Scientist: The target is lipopolysaccharide core heptosyltransferase OpsX from Haemophilus influenzae.

Target sequence: MPLFTEAPKSLCILRLSAVGDVCHALAVVQHIQEYYPQTEMTWIVGKTEMGLLSSIPNITLIPYDKKTGWKGVLSLWKQLKNKQFDALLNMQTAFRASILSLGIKAKFKIGFGEKRSREGQWLFVNRRIRDPFSPHVLDGFMAFAEYIGVPKAEPKWELAISQDDYKFADQFIDFSRKNLLISPCSSKAEKDWLIEGYAEVANIAHQHNINVIFCSSPAKRELEIVEKITALCHFTPTNIAGKTNLKQLTALISKVDLVLSPDSGPAHIATTQGTPVIGLYAYHNPLRTAPYNNLDNVVSVYEENAQKEFGKPSSELPWATKLKGKNLMTEIQVEPVIGQMKKLGLF

Starting minibinder: MKPYSEKDFDKVFQEVVEGESPEFEGAEGQIRARQKFGEKIKAGDPDLREKNLKALKKFKDKRLKELDEEEKKIVEKAFDTIIKALE

Predicted complex (target, then binder):
């Protein structure tokens, strides 16, 4: 039986980071809002990730910056001292999130089931979702909605993107051609695909009259990677590395025909905009983290390498098993990536 | 018999809160759940009591590693409830 048979008065969502998981959680939060339109929604979100979510109506966003340590925890608890929620949906398994949850007043503190619970979350909750059959992260978040009495549905997203954000994006779109956005950087260098691979893909796309656009964060590492890739190109691609905030990037993604990215924020932003995305996977199981509705479009070497490392299929491994092999991203070949581009009609 | 792993502790805690009883709701309910968790570990195999206490303390210490001193105090207090019930 679901936890609520009538709309709760107030809910708190604890999902801090990263951008991709925040995108997944947004689909669930907005689905809950549609089903329970009178329920007050509070969402504790990472300071950086709040930049994507700001101005979305009917959600009170409370930023948390882990760099503030204990003072950030106290500040959060002070902001919430006079609030009592009918439920806390604790979608963040990190132990610091469990500490934050201690000062959030909720009748029910809901966490993940046995397979998805991490870092002792089980000790800090009094209700647990039933782990879904689907291994995907979004489906695990959707199980929180089901637990509180909201029937699951296909995810939908409504971000608050301004006309100025769209105007920014228009500067880089060639409306007479198809546009490819390449976001080459992941959170860790080991998960980056080879610069030669990206350059070869970009050169082939250019030969087929595709407008090629590169993006990245302003981090020095990422700017340097994009510069190295573009130096290997036989043409001058549009380079906007370091030049977007998250909403400007979202606007641009909404206007391109295809995104190429490793498992990173831009891939999941593409999902929110209905933009096709080719995800590049080696270390994490794409069944778990592929851009939602784009699993068939990934290029992955995970399954073969999982079998090499553990001697059994990934279906027999714990949820979220990360591979430890070296240089696995180098095994991703250009030909399969081009194949997916053709399948998706880029050229 | 081996002392409890993290998975074993999880299963024992779920047995305590099974049935979603109202007595474990809210802040006071969380304290009661931790107390009963410690009591349930203690009521298990008496030959493993000392080893299970040691395993629980190791689990706690692993969780404290990346916390500042004030965060550690809060977590210590929560685990002290379990440890006292187990001792």
């Amino acid at each position: 039986m679901p936890l609520f048979t009538e709309a709760p008065k107030s809910l708190c969502i604890l999902r801090l980071s990263a951008v991709g998981d925040v995108c997944h959680a947004l689909a669930v939060v907005q689905h809950i809002q549609e089903y329970y339109p009178q329920t007050e929604m509070t969402w504790i979100v990472g300071k950086t990730e709040m930049g994507l979510l700001s101005s979305i109506p009917n959600i009170t966003l409370i930023p948390y910056d882990k760099k503030t340590g204990w003072k950030g925890v106290l500040s959060l608890w002070k902001q919430l001292k006079n609030k009592q929620f009918d439920a806390l949906l604790n979608m963040q398994t990190a132990f610091r999130a469990s500490i934050l949850s201690l000062g959030i007043k909720a009748k029910f503190k809901i966490g993940f089931g046995e397979k998805r619970s991490r870092e002792g979350q089980w000790l800090f909750v009094n209700r647990r979702i039933r782990d879904p059959f689907s291994p995907h992260v979004l489906d695990g978040f959707m199980a929180f909605a089901e637990y509180i009495g909201v029937p699951k549905a296909e995810p939908k997203w409504e971000l608050a993107i301004s006309q100025d954000d769209y105007k920014f994006a228009d500067q880089f779109i060639d409306f007479s051609r198809k546009n490819l956005l390449i976001s080459p950087c992941s959170s860790k260098a080991e998960k980056d695909w080879l610069i030669e691979g990206y350059a070869e893909v970009a050169n082939i796309a250019h030969q087929h009259n595709i407008n090629v656009i590169f993006c990245s964060s302003p981090a020095k590492r990422e700017l340097e990677i994009v510069e190295k890739i573009t130096a290997l190109c036989h043409f001058t691609p549009t380079n906007i590395a370091g030049k977007t905030n998250l909403k400007q990037l979202t606007a641009l993604i909404s206007k391109v025909d295809l995104v190429l990215s490793p498992d990173s924020g831009p891939a999941h932003i593409a999902t929110t905009q209905g933009t096709p995305v080719i995800g590049l996977y080696a270390y994490h199981n794409p069944l778990r983290t592929a851009p939602y509705n784009n699993l068939d479009n990934v290029v992955s070497v995970y399954e073969e390498n999982a079998q090499k490392e553990f001697g059994k299929p990934s279906s027999e491994l714990p949820w979220a098993t990360k591979l430890k092999g070296k240089n696995l991203m180098t095994e991703i070949q250009v030909e399969p990536v081009i194949g997916q581009m053709k399948k998706l009609g880029l050229f | 018999m081996k002392p409890y792993s993290e998975k074993d502790f999880d299963k024992v805690f779920q047995e305590v809160v099974e049935g979603e009883s109202p007595e474990f709701e809210g802040a006071e309910g969380q304290i009661r759940a931790r107390q009963k968790f410690g009591e349930k570990i203690k009521a298990g195999d008496p030959d493993l009591r000392e080893k299970n206490l040691k395993a629980l303390k190791k689990f706690k210490d692993k969780r404290l590693k990346e916390l500042d001193e004030e965060e550690k105090k809060i977590v210590e207090k929560a685990f002290d409830t379990i440890i006292k019930a187990l001792e």

Colleague: All structures and binding outcomes here are computed, and none has been measured.

Scientist: Is R63Y/E71Q in the binder a gain-of-affinity change?

Colleague: No, predicted affinity falls sharply. Binder R63 lies against target F95 and E119, while binder E71 touches target W70 and forms a salt bridge with R96. Both charges disappear, which may matter, but the variant has no reliable pose to inspect.

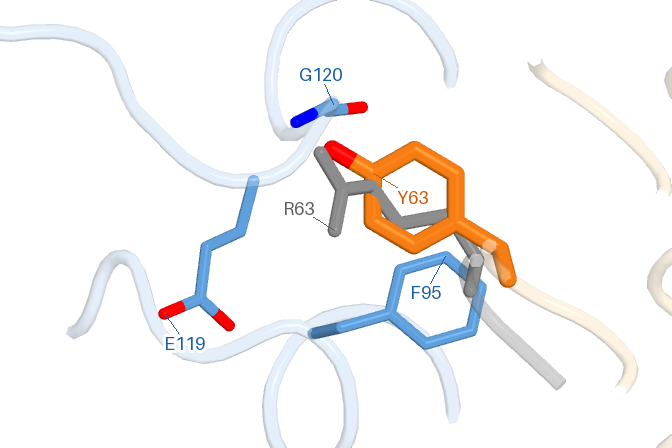
R63Y near target F95 and E119, with the old side chain gray, the new orange and target residues blue, as in all close-ups. In every panel, a dashed line is a polar contact in that particular model; only those that persist from model to model count as bonds in the text.

Scientist: Does V75W/I82M favour or disfavour binding?

Colleague: It strongly disfavours predicted binding. In binder helix 4, V75 meets target F95 and I99, and I82 meets target L123. Tryptophan may be too bulky there, though no dependable pose emerges to show it.

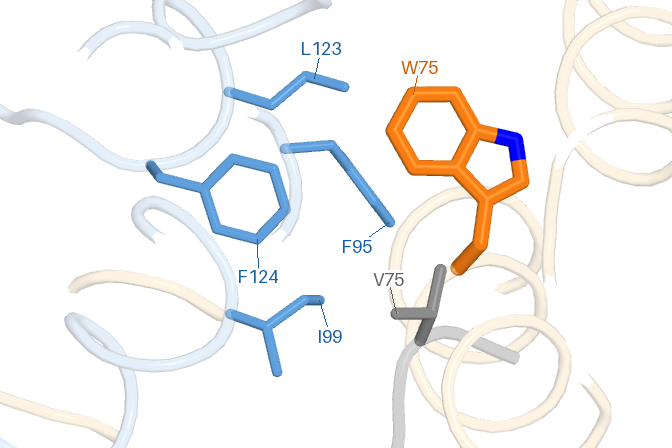
V75W near target F95 and I99.

Scientist: Would F13M/E25Q compromise the binder's hold?

Colleague: Yes, severely in the prediction. Binder M13 keeps target W122 but loses L123. Neutral Q25 in the binder's loop still touches target K107 and F108, but gives up the salt bridges to K107 and R127. Either loss could contribute.

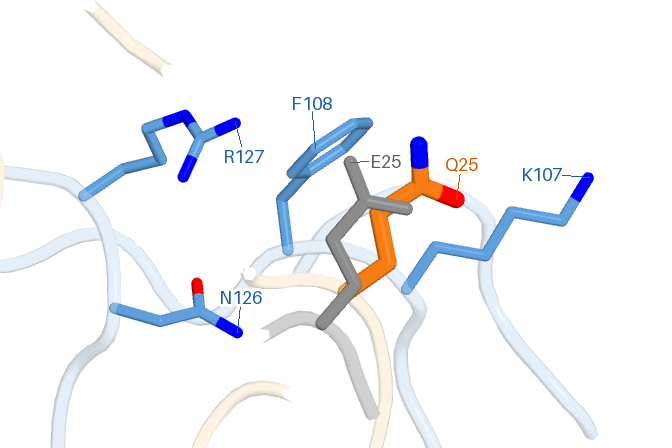
E25Q near target K107, F108 and R127.

Scientist: Does F13I/E66Q hurt or help?

Colleague: It is predicted to hurt badly, leaving the pose uncertain. Binder E66 bonds to target R96 through its backbone, which glutamine could also do. That casts suspicion on losing the binder's F13 ring beside target W122 and L123, without proving it.

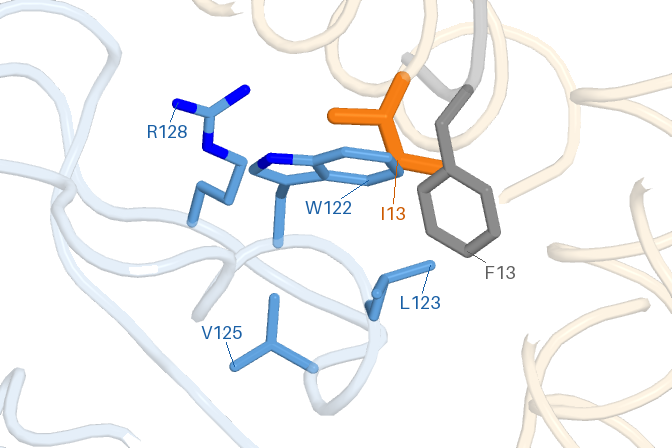
F13I near target W122 and L123.

Scientist: I'm tempted to drop V12I/Q30W. Would I miss a better binder?

Colleague: Yes, keep it; it is predicted to bind better and becomes the best design so far. Binder Q30, in helix 2, only grazes target F124, V125 and N126, whereas tryptophan rests against all three and K109. That broader surface plausibly helps, although binder E20 loses its hydrogen bonds to target R127 and Y147. Binder position 12 makes no lasting target contact with either residue, but could act indirectly.

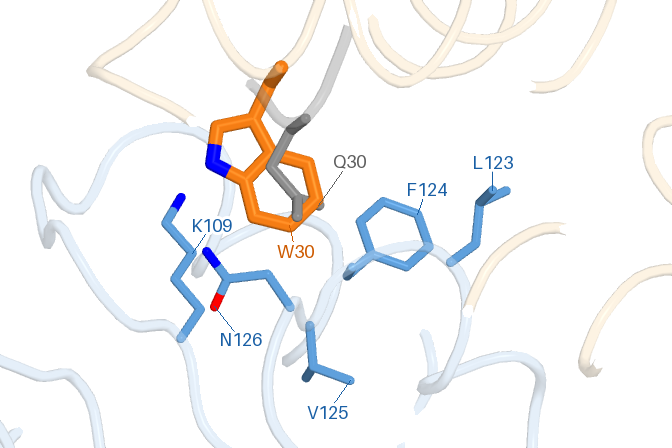
Q30W near target K109, F124, V125 and N126.

Scientist: On that new background, does D10T/R63S gain affinity?

Colleague: No, computed affinity drops steeply, with no trustworthy pose. Binder D10, in helix 1, touches target W122 and pairs with R128, and binder R63 covers target F95. Threonine cannot form that salt bridge, and serine probably cannot reach as far as arginine.

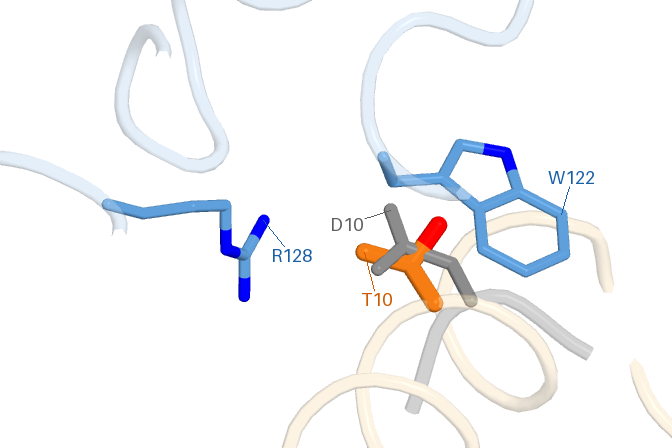
D10T near target W122 and R128.

Scientist: Is D10I/F79Y favourable or unfavourable for binding?

Colleague: Very unfavourable, as modelled. Binder I10 still touches target W122 but loses the R128 salt bridge. Binder Y79 retains target L123, while bringing a hydroxyl to a greasy patch. Binder F37 also loses that leucine, so the blame is hard to assign.

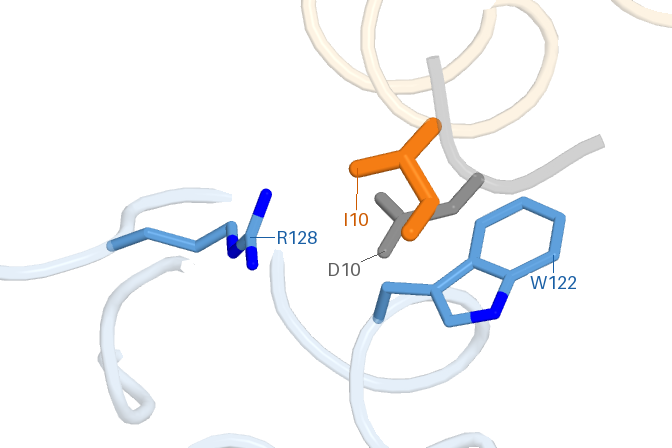
D10I near target W122 and R128.

Scientist: Would E23R/R34H loosen the hold?

Colleague: Yes, the predicted hold weakens greatly. Binder position 23 trades a glancing contact with target K107 for one with Q84. Binder H34 settles against target L123, where arginine only brushed L102. Reversing a charge near lysine might be costly, but the contacts give no clear explanation.

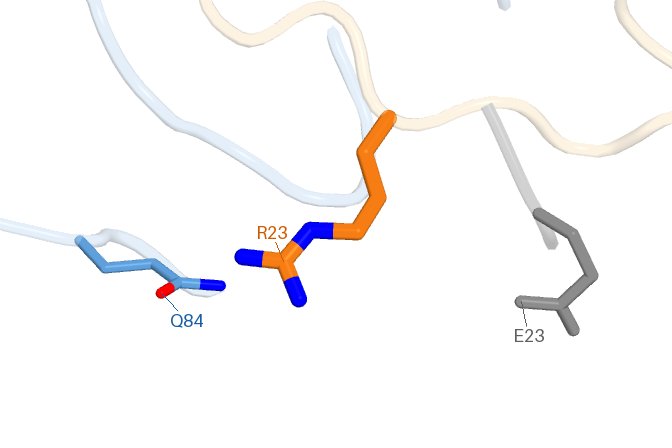
E23R near target Q84, with the old binder laid onto the new pose.

Scientist: Does S21T/E71D help or hurt?

Colleague: It hurts predicted binding considerably. Binder T21 gains contact with target F108 and a hydrogen bond to R127, which serine hardly reached. Binder D71 keeps the salt bridge to target R96 and adds W70 and I99. Nearby, binder L67 loses target I99, and binder D68 loses its bond to target W70. Extra contacts alone do not make a better design.

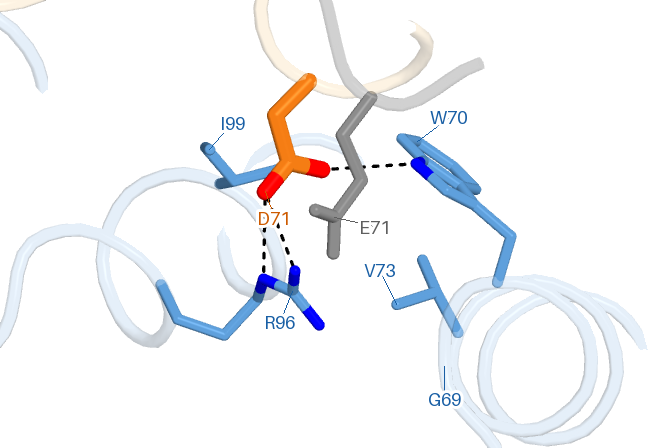
E71D near target W70, R96 and I99.

Scientist: Would skipping F9D/R63Y mean missing a better binder?

Colleague: No, skip it; expected binding declines steeply. Binder Y63 touches target F95, as arginine did, plus E119. Binder D9 stays against target W122, but puts a charge where an aromatic ring was, probably a poor match. The pose shifts, and binder F13 loses target L123.

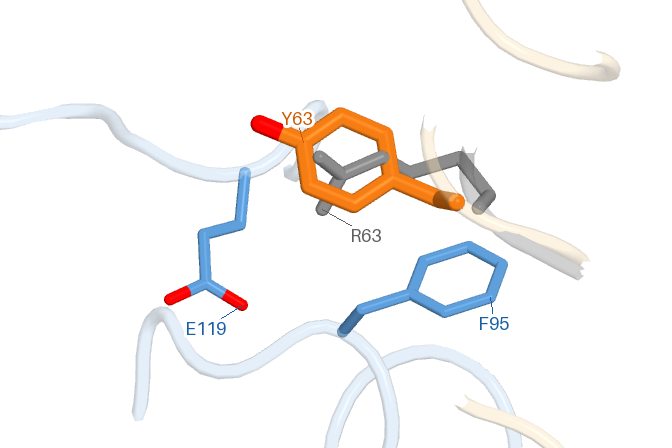
R63Y near target F95 and E119.

Scientist: Does E6V/F9M raise affinity?

Colleague: No, predicted affinity is far lower. Both helix 1 positions still touch target W122, but valine cannot make binder E6's hydrogen bond to it, and methionine lacks binder F9's flat ring. The pose moves too, suggesting that merely being hydrophobic is not enough here.

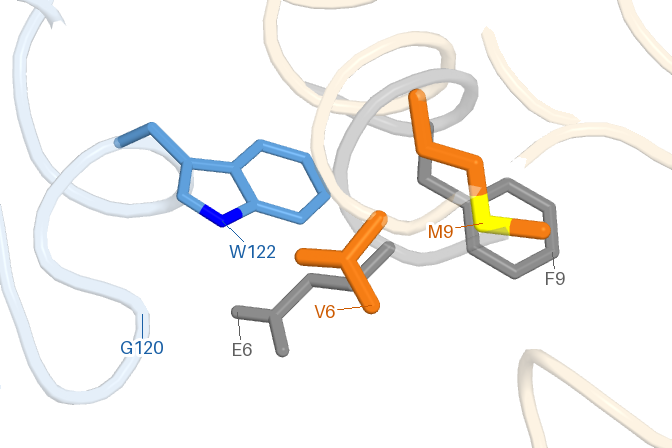
E6V/F9M near target G120 and W122.

Scientist: Which way does E71L/I74L push binding?

Colleague: Strongly downward in the prediction. Binder L71 touches target W70 but forfeits the R96 salt bridge. Binder I74 sits against target W70 and W77, whereas its leucine replacement only skims the target. Charge and side-chain shape may both count.

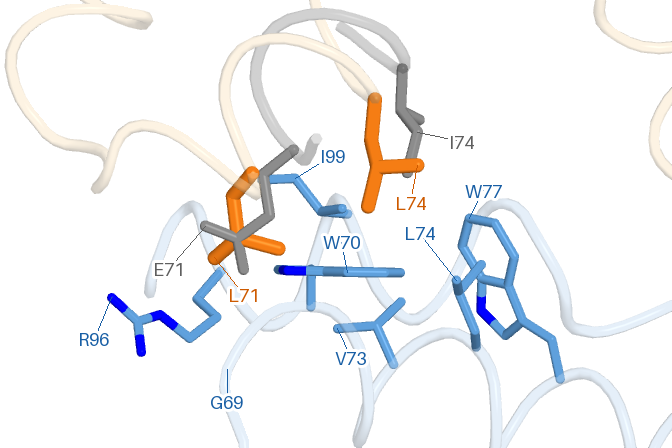
E71L/I74L near target W70, W77 and R96.

Scientist: Would W30Q/R34W compromise the hold?

Colleague: Unlikely; the predicted hold tightens greatly, making this the best design so far. Binder position 30 returns to glutamine, exchanging its broad contact for a hydrogen bond to target K109. Binder R34 only brushed target L102, but W34 nestles against L102, L123 and F124 and hydrogen-bonds to the L123 backbone. A large ring with a hydrogen-bond donor seems well suited to this hydrophobic patch, although the two substitutions arrive together.

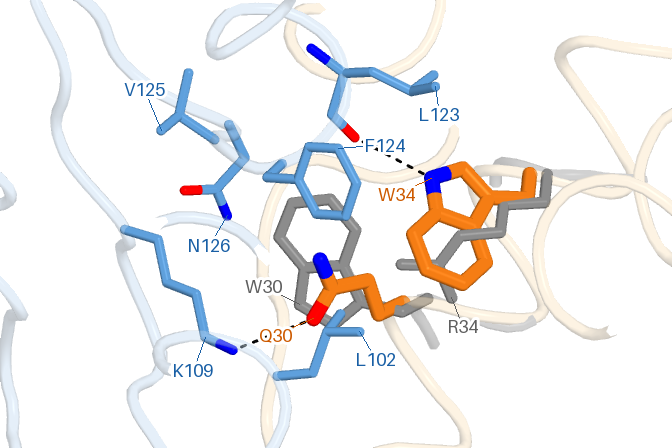
W30Q/R34W near target L102, K109, L123 and F124.

Scientist: Building on that, does F9R/V17A hurt or help?

Colleague: It hurts greatly, by prediction. Binder R9 still touches target W122, but binder E6 loses its contact and hydrogen bond there. Binder A17 keeps target N126 while losing its backbone bond to R127. Alanine has the same backbone atoms, so that loss suggests local repositioning.

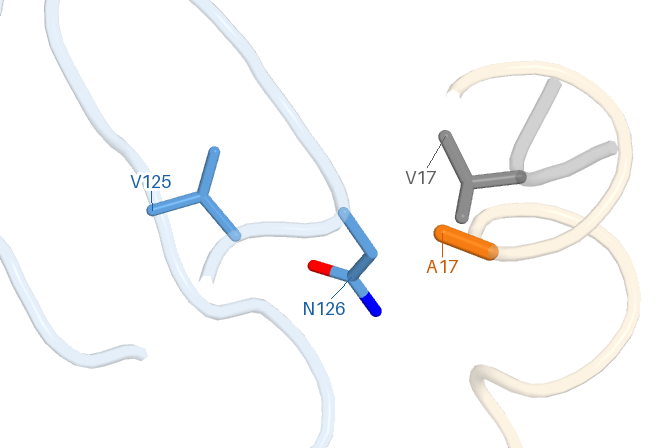
V17A near target V125 and N126.

Scientist: I'm tempted to drop E25L/W34Q. Would I miss a better binder?

Colleague: No, drop it; modelled binding is much weaker. Binder L25 rests against target K107, which glutamate now only grazes. Binder Q34 has no steady target contact, surrendering everything tryptophan did at target L102, L123 and F124. That supports W34's importance without isolating it.

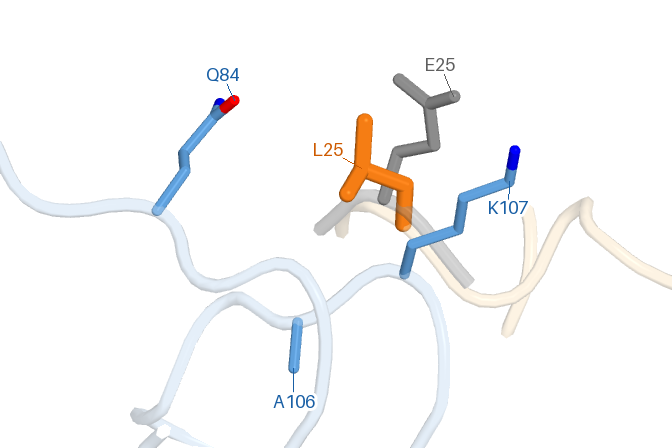
E25L near target Q84, A106 and K107.

Scientist: Is E6Q/D10E a gain in affinity?

Colleague: No, a large predicted loss. The binder adopts a different pose, with neither residue keeping a steady target contact. Binder E6's hydrogen bond to target W122 and binder D10's salt bridge to target R128 both vanish. Even conservative substitutions seem able to upset this arrangement.

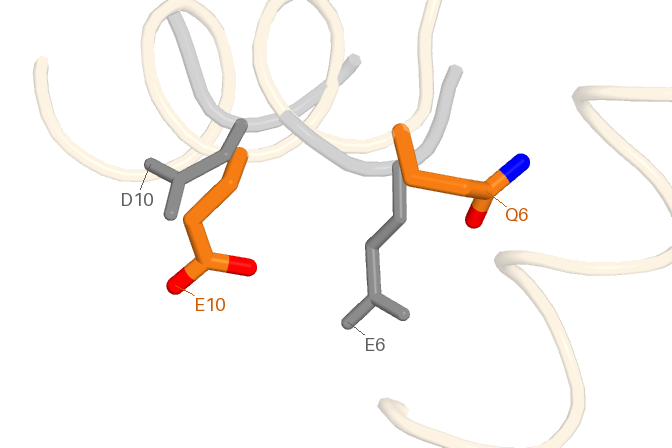
E6Q/D10E, with the old binder laid onto the new pose and no target residue close enough to be drawn.

Scientist: Does F9V/E70M favour or disfavour binding?

Colleague: It heavily disfavours computed binding. Binder V9 still touches target W122, and binder M70 still touches target W70, so the contacts do not explain the decline. Losing the ring at binder position 9 would fit the earlier rounds.

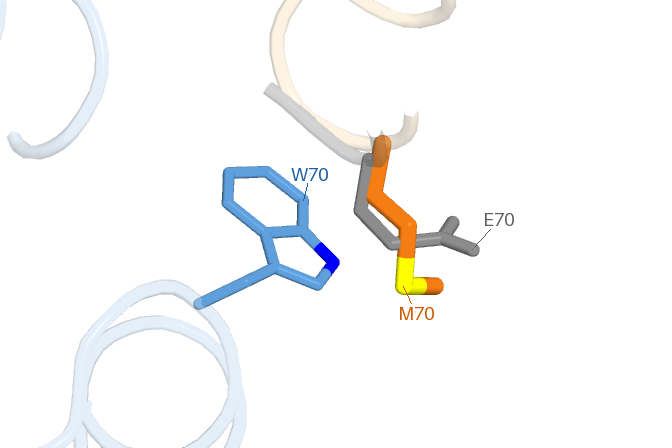
E70M near target W70.

Scientist: Which design is best overall?

Colleague: The one from round 13, which differs from the start by V12I/R34W. Its interface is confidently modelled, and it is predicted to bind far better than the starting design.

Final sequence: MKPYSEKDFDKIFQEVVEGESPEFEGAEGQIRAWQKFGEKIKAGDPDLREKNLKALKKFKDKRLKELDEEEKKIVEKAFDTIIKALE

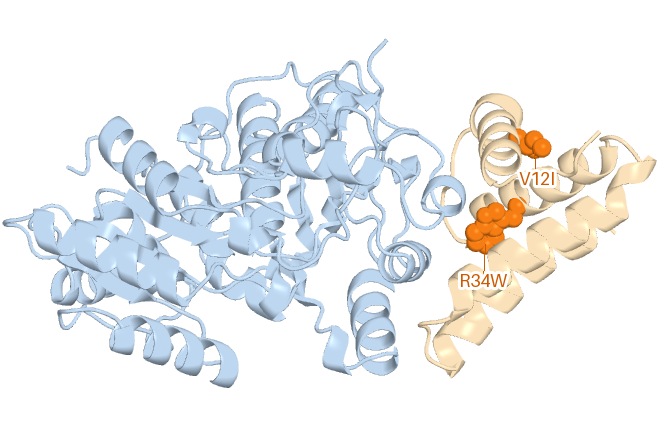
The final complex, with the target pale blue, the binder pale orange and side chains that differ from the start as orange spheres.

Scientist: What does this target want from a binder?

Colleague: The predictions favour aromatic side chains around target W122 and L123, supplied by binder F9, F13, F37, F59 and F79, with tryptophan at binder position 34 extending the coverage to target L102 and F124. They favour compact hydrophobic residues in and just before helix 4: binder L67 and V75 against target F95 and I99, binder I74 against target W70 and W77, and binder I82 against target L123.

Around these, the favoured design pairs binder D10 with target R128 and binder E71 with target R96. It also has hydrogen bonds from binder E6 to target W122 and from binder Q30 to target K109, with binder R63 lying against target F95 and E119.

The predictions argue against removing those rings, enlarging binder V75, or changing the charge or length of those acidic residues. Since every round pairs two substitutions, each single-position preference remains an inference.